Substitutions in a minibinder against FlgN

The target is the FlgN protein from Tepidibacter.

Target sequence: MNIRELINFLIQITQKKYNLMNEIYEISKMQKIELENNNVDLLLRHVEEKQEKIEEVNELDKKFYSIYIKLKEELGIIDIENIDTKKYPEIKELKNQVGNILDVIKKIDELDKINNNKVKEELDKVKEELNKVRNNKKNLKNGARAYKGYNSRYNHAQGVFVDYKK

Starting binder sequence: MKKEQKEKLEKLRKAVKKSIDNDDYDDAEDQLEKALEEGDINNVEFAKSFKEDYDPGDPIPKLIIKLVILIVVLVALQNKSKLKN

In silico complex, binder last:
Amino acid sequence: MNIRELINFLIQITQKKYNLMNEIYEISKMQKIELENNNVDLLLRHVEEKQEKIEEVNELDKKFYSIYIKLKEELGIIDIENIDTKKYPEIKELKNQVGNILDVIKKIDELDKINNNKVKEELDKVKEELNKVRNNKKNLKNGARAYKGYNSRYNHAQGVFVDYKK
Amino acid sequence: MKKEQKEKLEKLRKAVKKSIDNDDYDDAEDQLEKALEEGDINNVEFAKSFKEDYDPGDPIPKLIIKLVILIVVLVALQNKSKLKN
């Protein structure tokens, strides 16, 4: 591939990545609503869908990296910022698309931080509710142990049941 | 699912269940977070397998299932550095 073909391939990969990132962002917005509505089954389904799209992004990143290394070797550069945009005007489009991806990543990160905090809040509520229900169960179990001990003292202290009349 | 992965899934499921049965919900969360971050166990498969242990009509199992799902979601949201430029 010549240098222009390498740049154009990077632009194509970046366009596909941008579309996937917007889909991931839409899923994160759905997860916020599902958390607000306590719809944990939908929330779990969207974890799976989001992970599938992240895996697609990871494959695109591998392609991007391999082509980007080739481009750096052909141009003798260290970083995309070092590319002469007067000689290769297509790199301006690539830089713009990378910027758009960074903007979507920021939006996803901000939203997922909000969702993460909401999950922590809901998790704490569930733990507290479980503790309440389990404490009631423990109190009934401890009462049964105390009753068993009382029954032993009752049999000893009340000898009357031992002389039970038919 | 491979035999080794089934064994890891079952081992994790039993350990988490033991912690939950002992009311150690923070410990259950810690075990799940560590194990699921390693990536050897699928998050959704774990949550589904945990549902199999509980009767869906009982309020306590419903809360336990919700607990596990929320931990799985928490791990998924905390997964760092997956989105690169």

All structures and binding effects described here are computed predictions, and none has been measured.

Introduced into the starting binder, Leu70→Ile + Lys82→Glu gives a predicted affinity that is severely compromised. Leu70, in binder helix 4, lies against target Val119, Glu122 and Leu123. Isoleucine, which branches closer to the backbone, no longer reaches Val119. Loop residue 82 gives up only a faint contact, while binder Asp26 loses its salt bridge to target Lys127. A poorer fit at 70 is plausible but not isolated. The starting design remains the baseline.

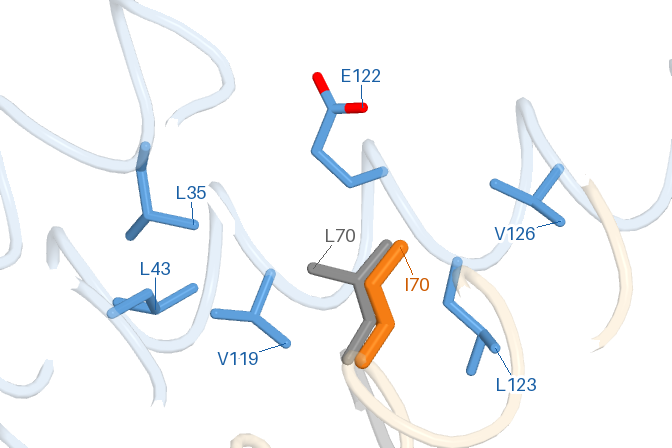
Leu70→Ile, with the old side chain gray, the new one orange, and target residues including Val119, Glu122 and Leu123 blue. Throughout, dashed lines are the polar contacts of just the one model drawn; the description keeps to bonds found in a majority of the models.

Glu29→Gln + Lys84→Leu — call: better predicted binding. In binder helix 2, Glu29 touches target Leu123 and forms a salt bridge with Lys127; glutamine replaces these with a hydrogen bond to the same lysine. Loop residue 84 trades a backbone hydrogen bond with target Lys17 for a glancing contact with Ile105. The contacts do not readily explain the gain. Both substitutions enter the baseline.

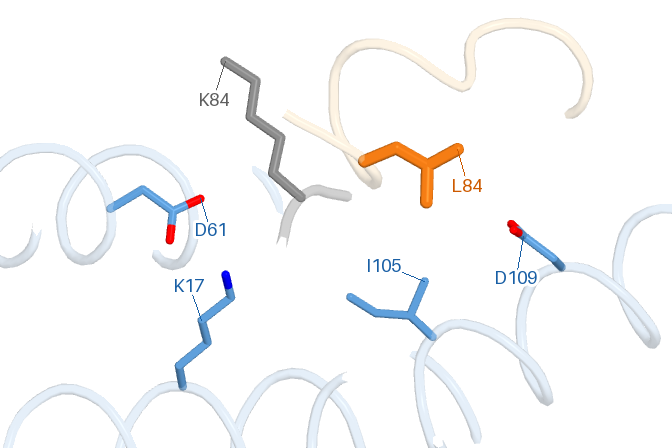
Lys84→Leu with target Lys17, Asp61, Ile105 and Asp109.

Here's my read on Val44→Asn + Leu63→Lys + Lys82→Ile: probably no real difference in predicted affinity. In binder helix 3, Asn44 gives up valine's contact with target Val47 but hydrogen-bonds to the backbone of target Leu44. Binder Lys63 keeps leucine's contacts with target Glu129 and Leu130 and adds a salt bridge to the glutamate, while Ile82 only grazes the target. The pose shifts, and the added polar contacts bring no net benefit. The baseline stays.

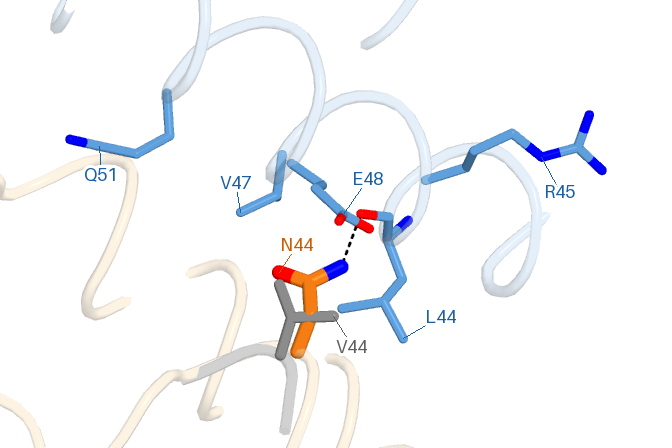
Val44→Asn with target Leu44, Val47 and Glu48.

The Asp23→Glu + Tyr25→Arg variant is expected to lose a great deal of affinity. Binder loop residue 23 moves its salt bridge from target Arg134 to Lys138. In helix 2, Arg25 still lies against target Lys127 and Leu130, as tyrosine does, but brings a positive charge close to Arg134. Repulsion in this basic patch is a likely cause. The pair is dropped.

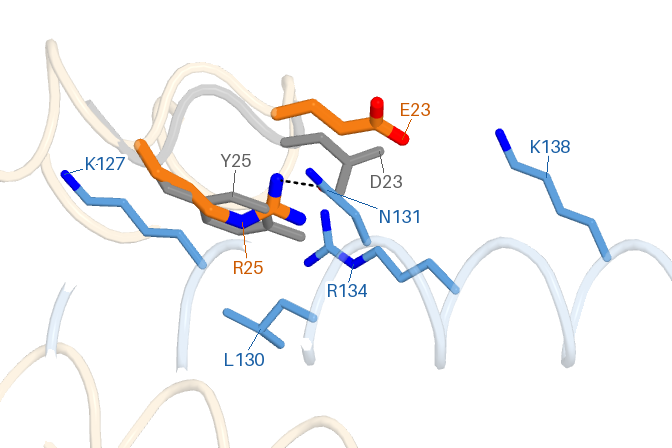
Tyr25→Arg + Asp23→Glu with target Lys127, Leu130, Arg134 and Lys138.

Introduced into the baseline, Asp23→Glu + Ala47→Thr + Leu77→Lys gives an improved computed affinity. With binder Tyr25 in place, the longer Glu23 forms salt bridges to both target Arg134 and Lys138. Thr47 keeps alanine's contact with target Leu44. In helix 4, Lys77 loses leucine's contact with target Asp112, stays against Asn115 and Asn116, and hydrogen-bonds to Gln31. That polar neighborhood may suit lysine, despite target Lys50 nearby. The pose also shifts and binder Ile64 meets target Leu130, so credit cannot be divided. All three substitutions enter the baseline.

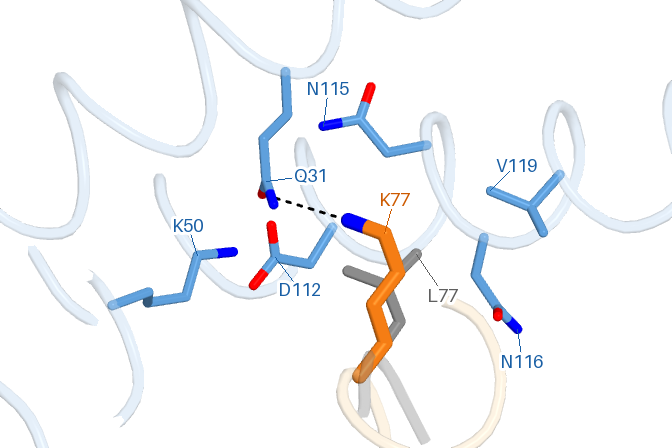
Leu77→Lys with target Gln31, Lys50, Asn115 and Asn116.

Ile64→Leu + Lys77→Asn + Ser81→Lys — call: no difference in modelled binding. Binder residue 64 still touches target Leu130. Asn77 exchanges the hydrogen bond to target Gln31 for bonds to Lys50 and Asn116 and removes a like-charge pairing, but binder Lys81 introduces another near target Lys113. In the shifted pose, binder Glu23 leaves target Arg134 and picks up Lys137. Gains and losses may cancel, and the baseline is unchanged.

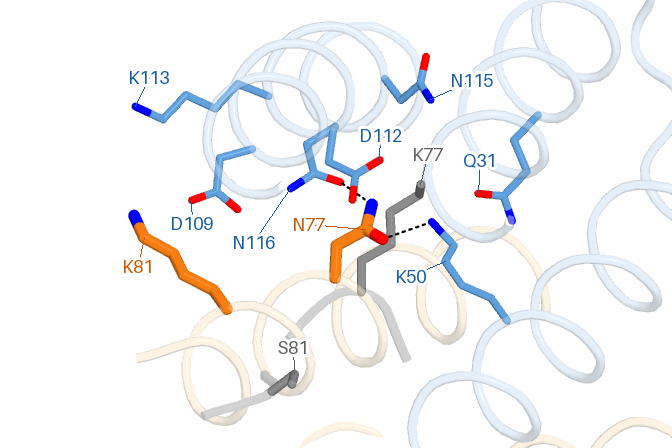
Lys77→Asn + Ser81→Lys with target Gln31, Lys50, Lys113 and Asn116.

My read on Asp26→Glu + Lys62→Glu: probably a loss in predicted affinity. Either acid at binder position 26 pairs with target Lys127, and residue 62, in helix 4, has no stable target contact before or after. The visible loss lies elsewhere, in the salt bridge from binder Glu23 to target Arg134, so the effect may be indirect. Neither substitution is kept.

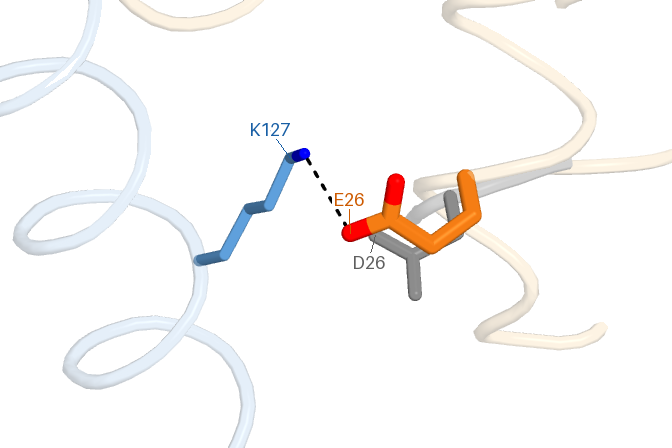
Asp26→Glu with target Lys127.

The Asp26→Glu + Asp27→Glu + Val72→Ala variant is predicted to bind much more weakly. Binder Glu26 keeps the salt bridge to target Lys127, residue 27 still makes no lasting contact, and residue 72 only brushes target Leu44 in either form. Binder Glu23 again loses its bridge to target Arg134, though this hardly explains so large a drop. The baseline stays.

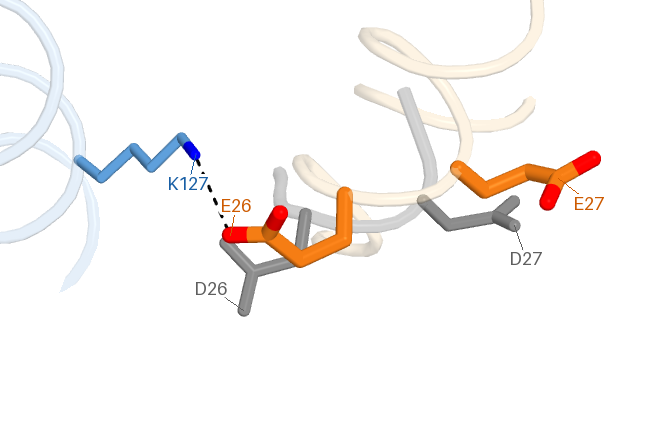
Asp26→Glu + Asp27→Glu with target Lys127.

Placed in the baseline, Asp26→Glu + Ala76→Val + Lys77→Asn compromises the predicted affinity. Locally the fit looks fuller. In helix 4, Val76 rests against target Val47 and Lys50, where alanine only skims Val47, and binder Asn77 hydrogen-bonds to target Lys50 and Asn116. Glu26 still pairs with target Lys127. However, binder Glu23 and Lys51 lose their salt bridges to target Arg134 and Asp41, and binder Leu67 leaves target Leu130. These losses may outweigh the local gains, and the variant is set aside.

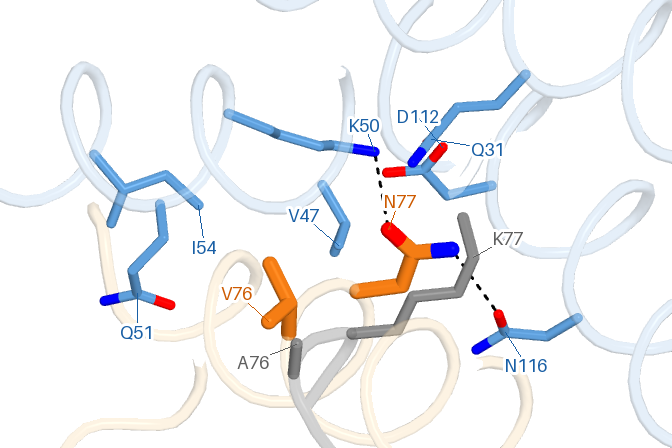
Lys77→Asn + Ala76→Val with target Val47, Lys50, Asp112 and Asn116.

Glu23→Tyr + Lys66→Phe + Ile71→Leu — call: far worse predicted binding. Binder Tyr23 touches target Arg134 but has no charge to pair with it or with Lys138. In helix 4, Phe66 spreads onto target Val119, Glu122 and Leu123 while giving up lysine's hydrogen bond to Asn38. Binder Leu71 loses isoleucine's contact with target Leu123. The pose shifts, and the added aromatic surface apparently cannot replace what is lost. Nothing carries forward.

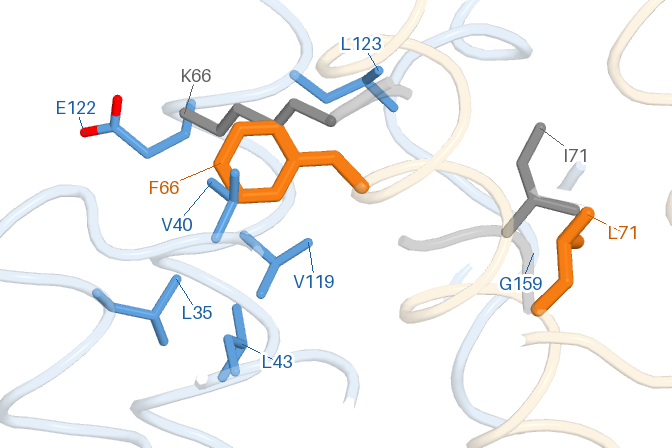
Lys66→Phe + Ile71→Leu with target Val40, Val119, Glu122 and Leu123, the old binder laid onto the new pose.

Here's my read on Asp26→Glu + Ile64→Leu: probably a large loss in computed affinity. Binder residue 26 keeps its salt bridge to target Lys127, and residue 64 stays against target Leu130, so the contacts do not explain the result. Every variant so far with Glu26 fares worse, which suggests a preference for the shorter aspartate, although that substitution never appears alone. The baseline stays.

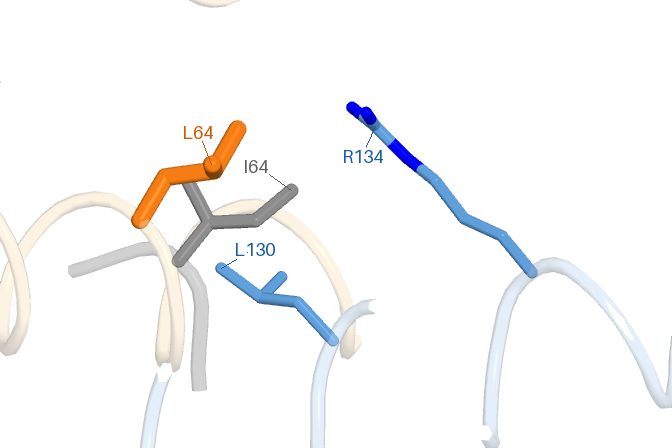
Ile64→Leu with target Leu130 and Arg134.

The Tyr25→Trp + Asn79→His variant is expected to lose affinity. Tryptophan preserves the contacts with target Lys127 and Leu130, but it lacks tyrosine's hydroxyl, and the hydrogen bond to target Arg134 disappears. Binder Glu23 also loses its bridge to target Lys138. Loop residue 79 merely moves a faint contact from target Gln51 to Ile54, making position 25 the likelier cause. Neither substitution is kept.

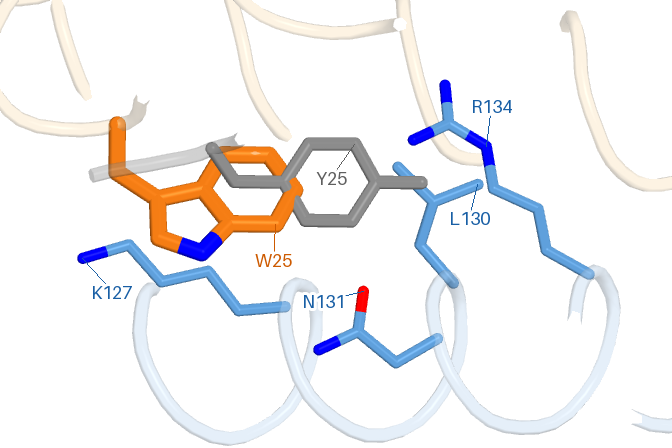
Tyr25→Trp with target Lys127, Leu130, Asn131 and Arg134.

Introduced into the binder, Arg13→Tyr + Ala76→Val + Lys77→Asn gives a sharply reduced modelled affinity. Residue 13, in helix 1, has no stable target contact either way. Binder Val76 reaches target Val47, Lys50 and Gln51, and binder Asn77 again bonds to target Lys50 and Asn116 in place of Gln31. As before with this pair, binder Glu23 loses its bridge to target Arg134 and binder Leu67 leaves target Leu130. Extra bulk at this end of helix 4 may disturb distant contacts. The variant is dropped.

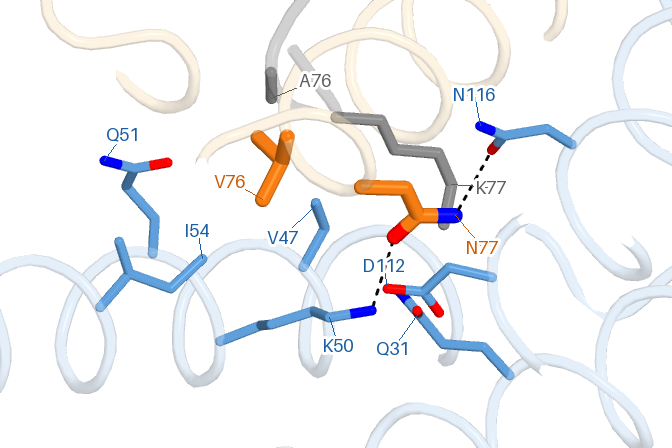
Lys77→Asn + Ala76→Val with target Val47, Lys50, Gln51 and Asn116.

Gln29→Trp + Lys66→Gln + Leu67→Ile — call: much weaker predicted binding. Binder Trp29 leans on target Lys127 without glutamine's hydrogen bond. Gln66 loses the bond to target Asn38 and only skims Val40 and Val126, which the longer lysine lies against. Binder Ile67 keeps leucine's partners. Binder Glu23 also loses its bridges to target Arg134 and Lys138, so the cost may be spread over several polar contacts. The baseline stays.

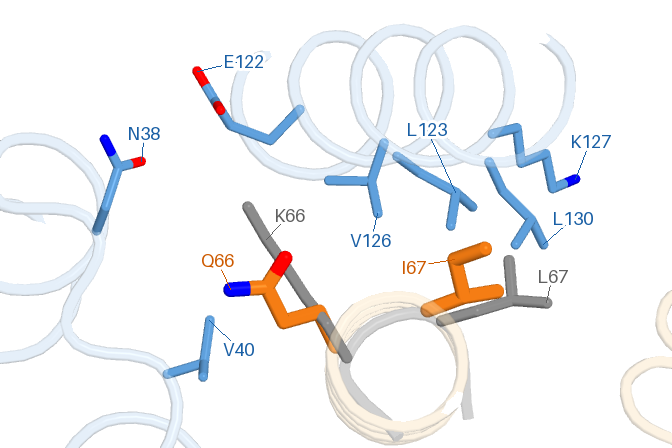
Leu67→Ile + Lys66→Gln with target Asn38, Val40, Leu123, Val126 and Leu130.

My read on Ile64→Arg + Lys77→Arg: probably lower predicted affinity. Binder Arg64 still touches target Leu130, though it places a charge beside a nonpolar side chain. Arg77 keeps lysine's charge, yet loses the hydrogen bond to target Gln31 and retains only a slight contact with Asn116. Charge alone therefore seems insufficient at 77. Binder Glu23 also trades its bridges to target Arg134 and Lys138 for one to Lys137. The pair is not kept.

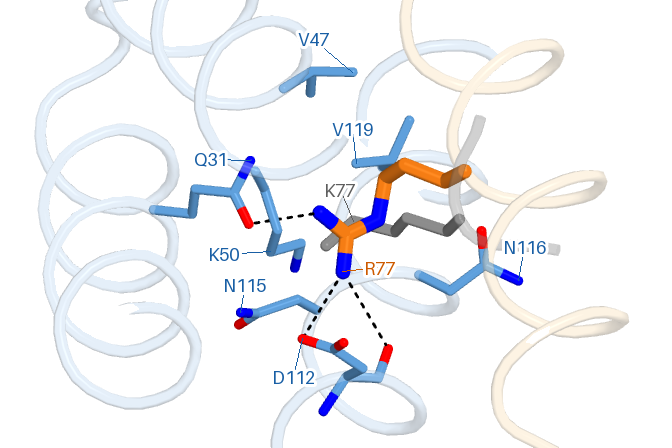
Lys77→Arg with target Gln31, Lys50, Asn115 and Asn116.

The Gln29→Glu + Lys77→Leu variant is predicted to lose affinity. Both substitutions restore starting residues and their contacts: Glu29 meets target Leu123 and Lys127, and Leu77 lies against target Asp112, Asn115 and Asn116. The hydrogen bond to target Gln31 goes, as does the bridge from binder Glu23 to target Arg134. This supports Gln29 and Lys77 as a pair without separating them, and both stay in the baseline.

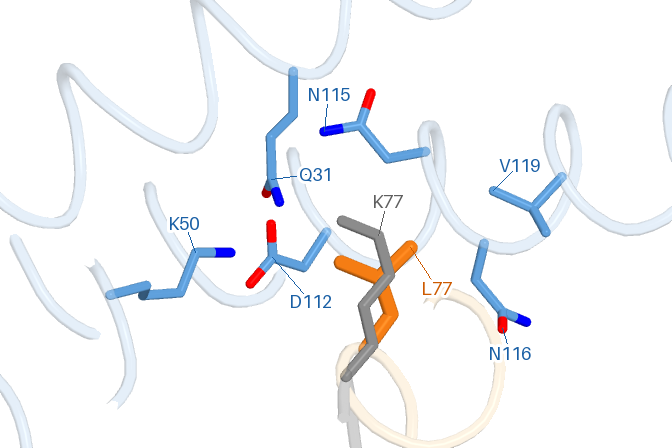
Lys77→Leu with target Gln31, Asp112, Asn115 and Asn116.

Placed in the baseline, Ile69→Lys + Leu70→Lys leaves the computed affinity badly compromised. The original helix 4 residues cover a largely nonpolar surface that includes target Val40, Leu44, Val119 and Leu123. Binder Lys69 gains a salt bridge to target Asp41, but Lys70 loses target Val40 and Val119. The pose shifts, and binder Glu23 and Tyr25 lose their polar bonds to target Arg134. Burying charges here probably costs more than the new bridge returns. The variant is dropped.

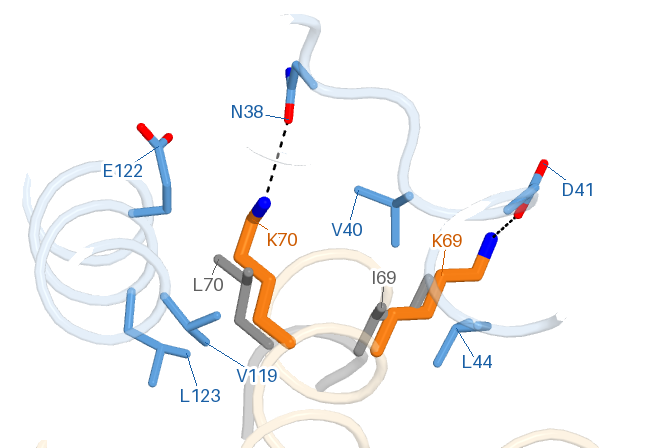
Leu70→Lys + Ile69→Lys with target Val40, Asp41, Leu44, Val119 and Leu123.

Glu23→Trp + Leu63→Tyr + Asn79→Thr — call: far worse modelled binding. Binder Trp23 stays against target Arg134 but cannot form the salt bridges to it and Lys138. Tyr63 keeps leucine's contacts with target Glu129 and Leu130, and Thr79 loses only a faint touch on target Gln51. Removing the acid at 23 is the likeliest cause, in line with the Tyr23 variant. The baseline stays.

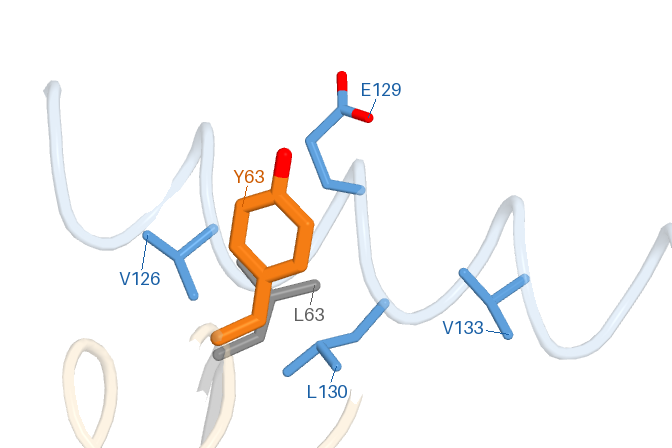
Leu63→Tyr with target Val126, Glu129, Leu130 and Val133.

The best design overall carries Asp23→Glu + Glu29→Gln + Ala47→Thr + Leu77→Lys + Lys84→Leu. It is predicted to bind better than the starting design, and its interface is modelled with confidence.

Final binder sequence: MKKEQKEKLEKLRKAVKKSIDNEDYDDAQDQLEKALEEGDINNVEFTKSFKEDYDPGDPIPKLIIKLVILIVVLVAKQNKSKLLN

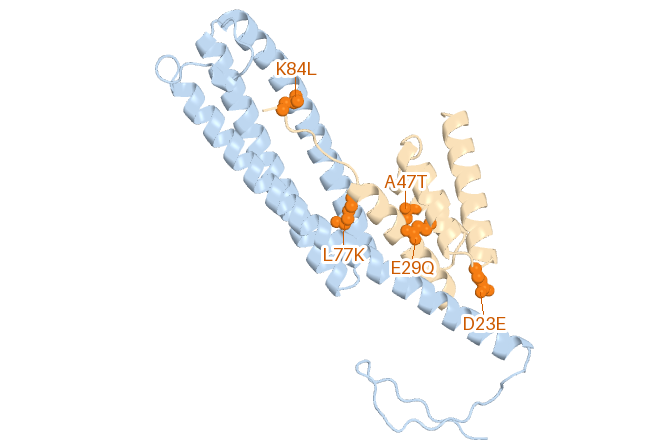
The final complex, with the target pale blue, the binder pale orange, and side chains that differ from the start as orange spheres.

Against FlgN, the predictions favor a nonpolar face on binder helix 4. Ile60, Leu63, Ile64, Leu67, Ile69, Leu70, Ile71, Val73 and Leu74 cover the target's helical stretches from Val40 to Val47 and from Val119 to Val133. Polar partners flank this face: binder Lys66 and Lys77 hydrogen-bond to target Asn38 and Gln31, and binder Lys51 pairs with target Asp41. Lysine at binder position 63 and asparagine at 77 are each tolerated in one combination, with no net gain.

At the target's basic patch of Lys127, Arg134 and Lys138, the predictions favor acids and hydrogen-bonding side chains on the binder: glutamate at 23, tyrosine at 25, aspartate at 26 and glutamine at 29. Many variants with weaker predicted binding lose the bridge from binder Glu23 to target Arg134, even when their substitutions lie far from it.

Since every variant changes several residues, preferences at single positions remain inferences. With that limit, the predictions favor binders that avoid charges at 69 and 70, arginine at 25, aromatics in place of the acid at 23, replacement of Lys66, and valine at 76 together with asparagine at 77. They also favor keeping side-chain length and shape at the interface, since even the conservative Asp26→Glu, Leu70→Ile and Lys77→Arg appear only in variants predicted to bind more weakly.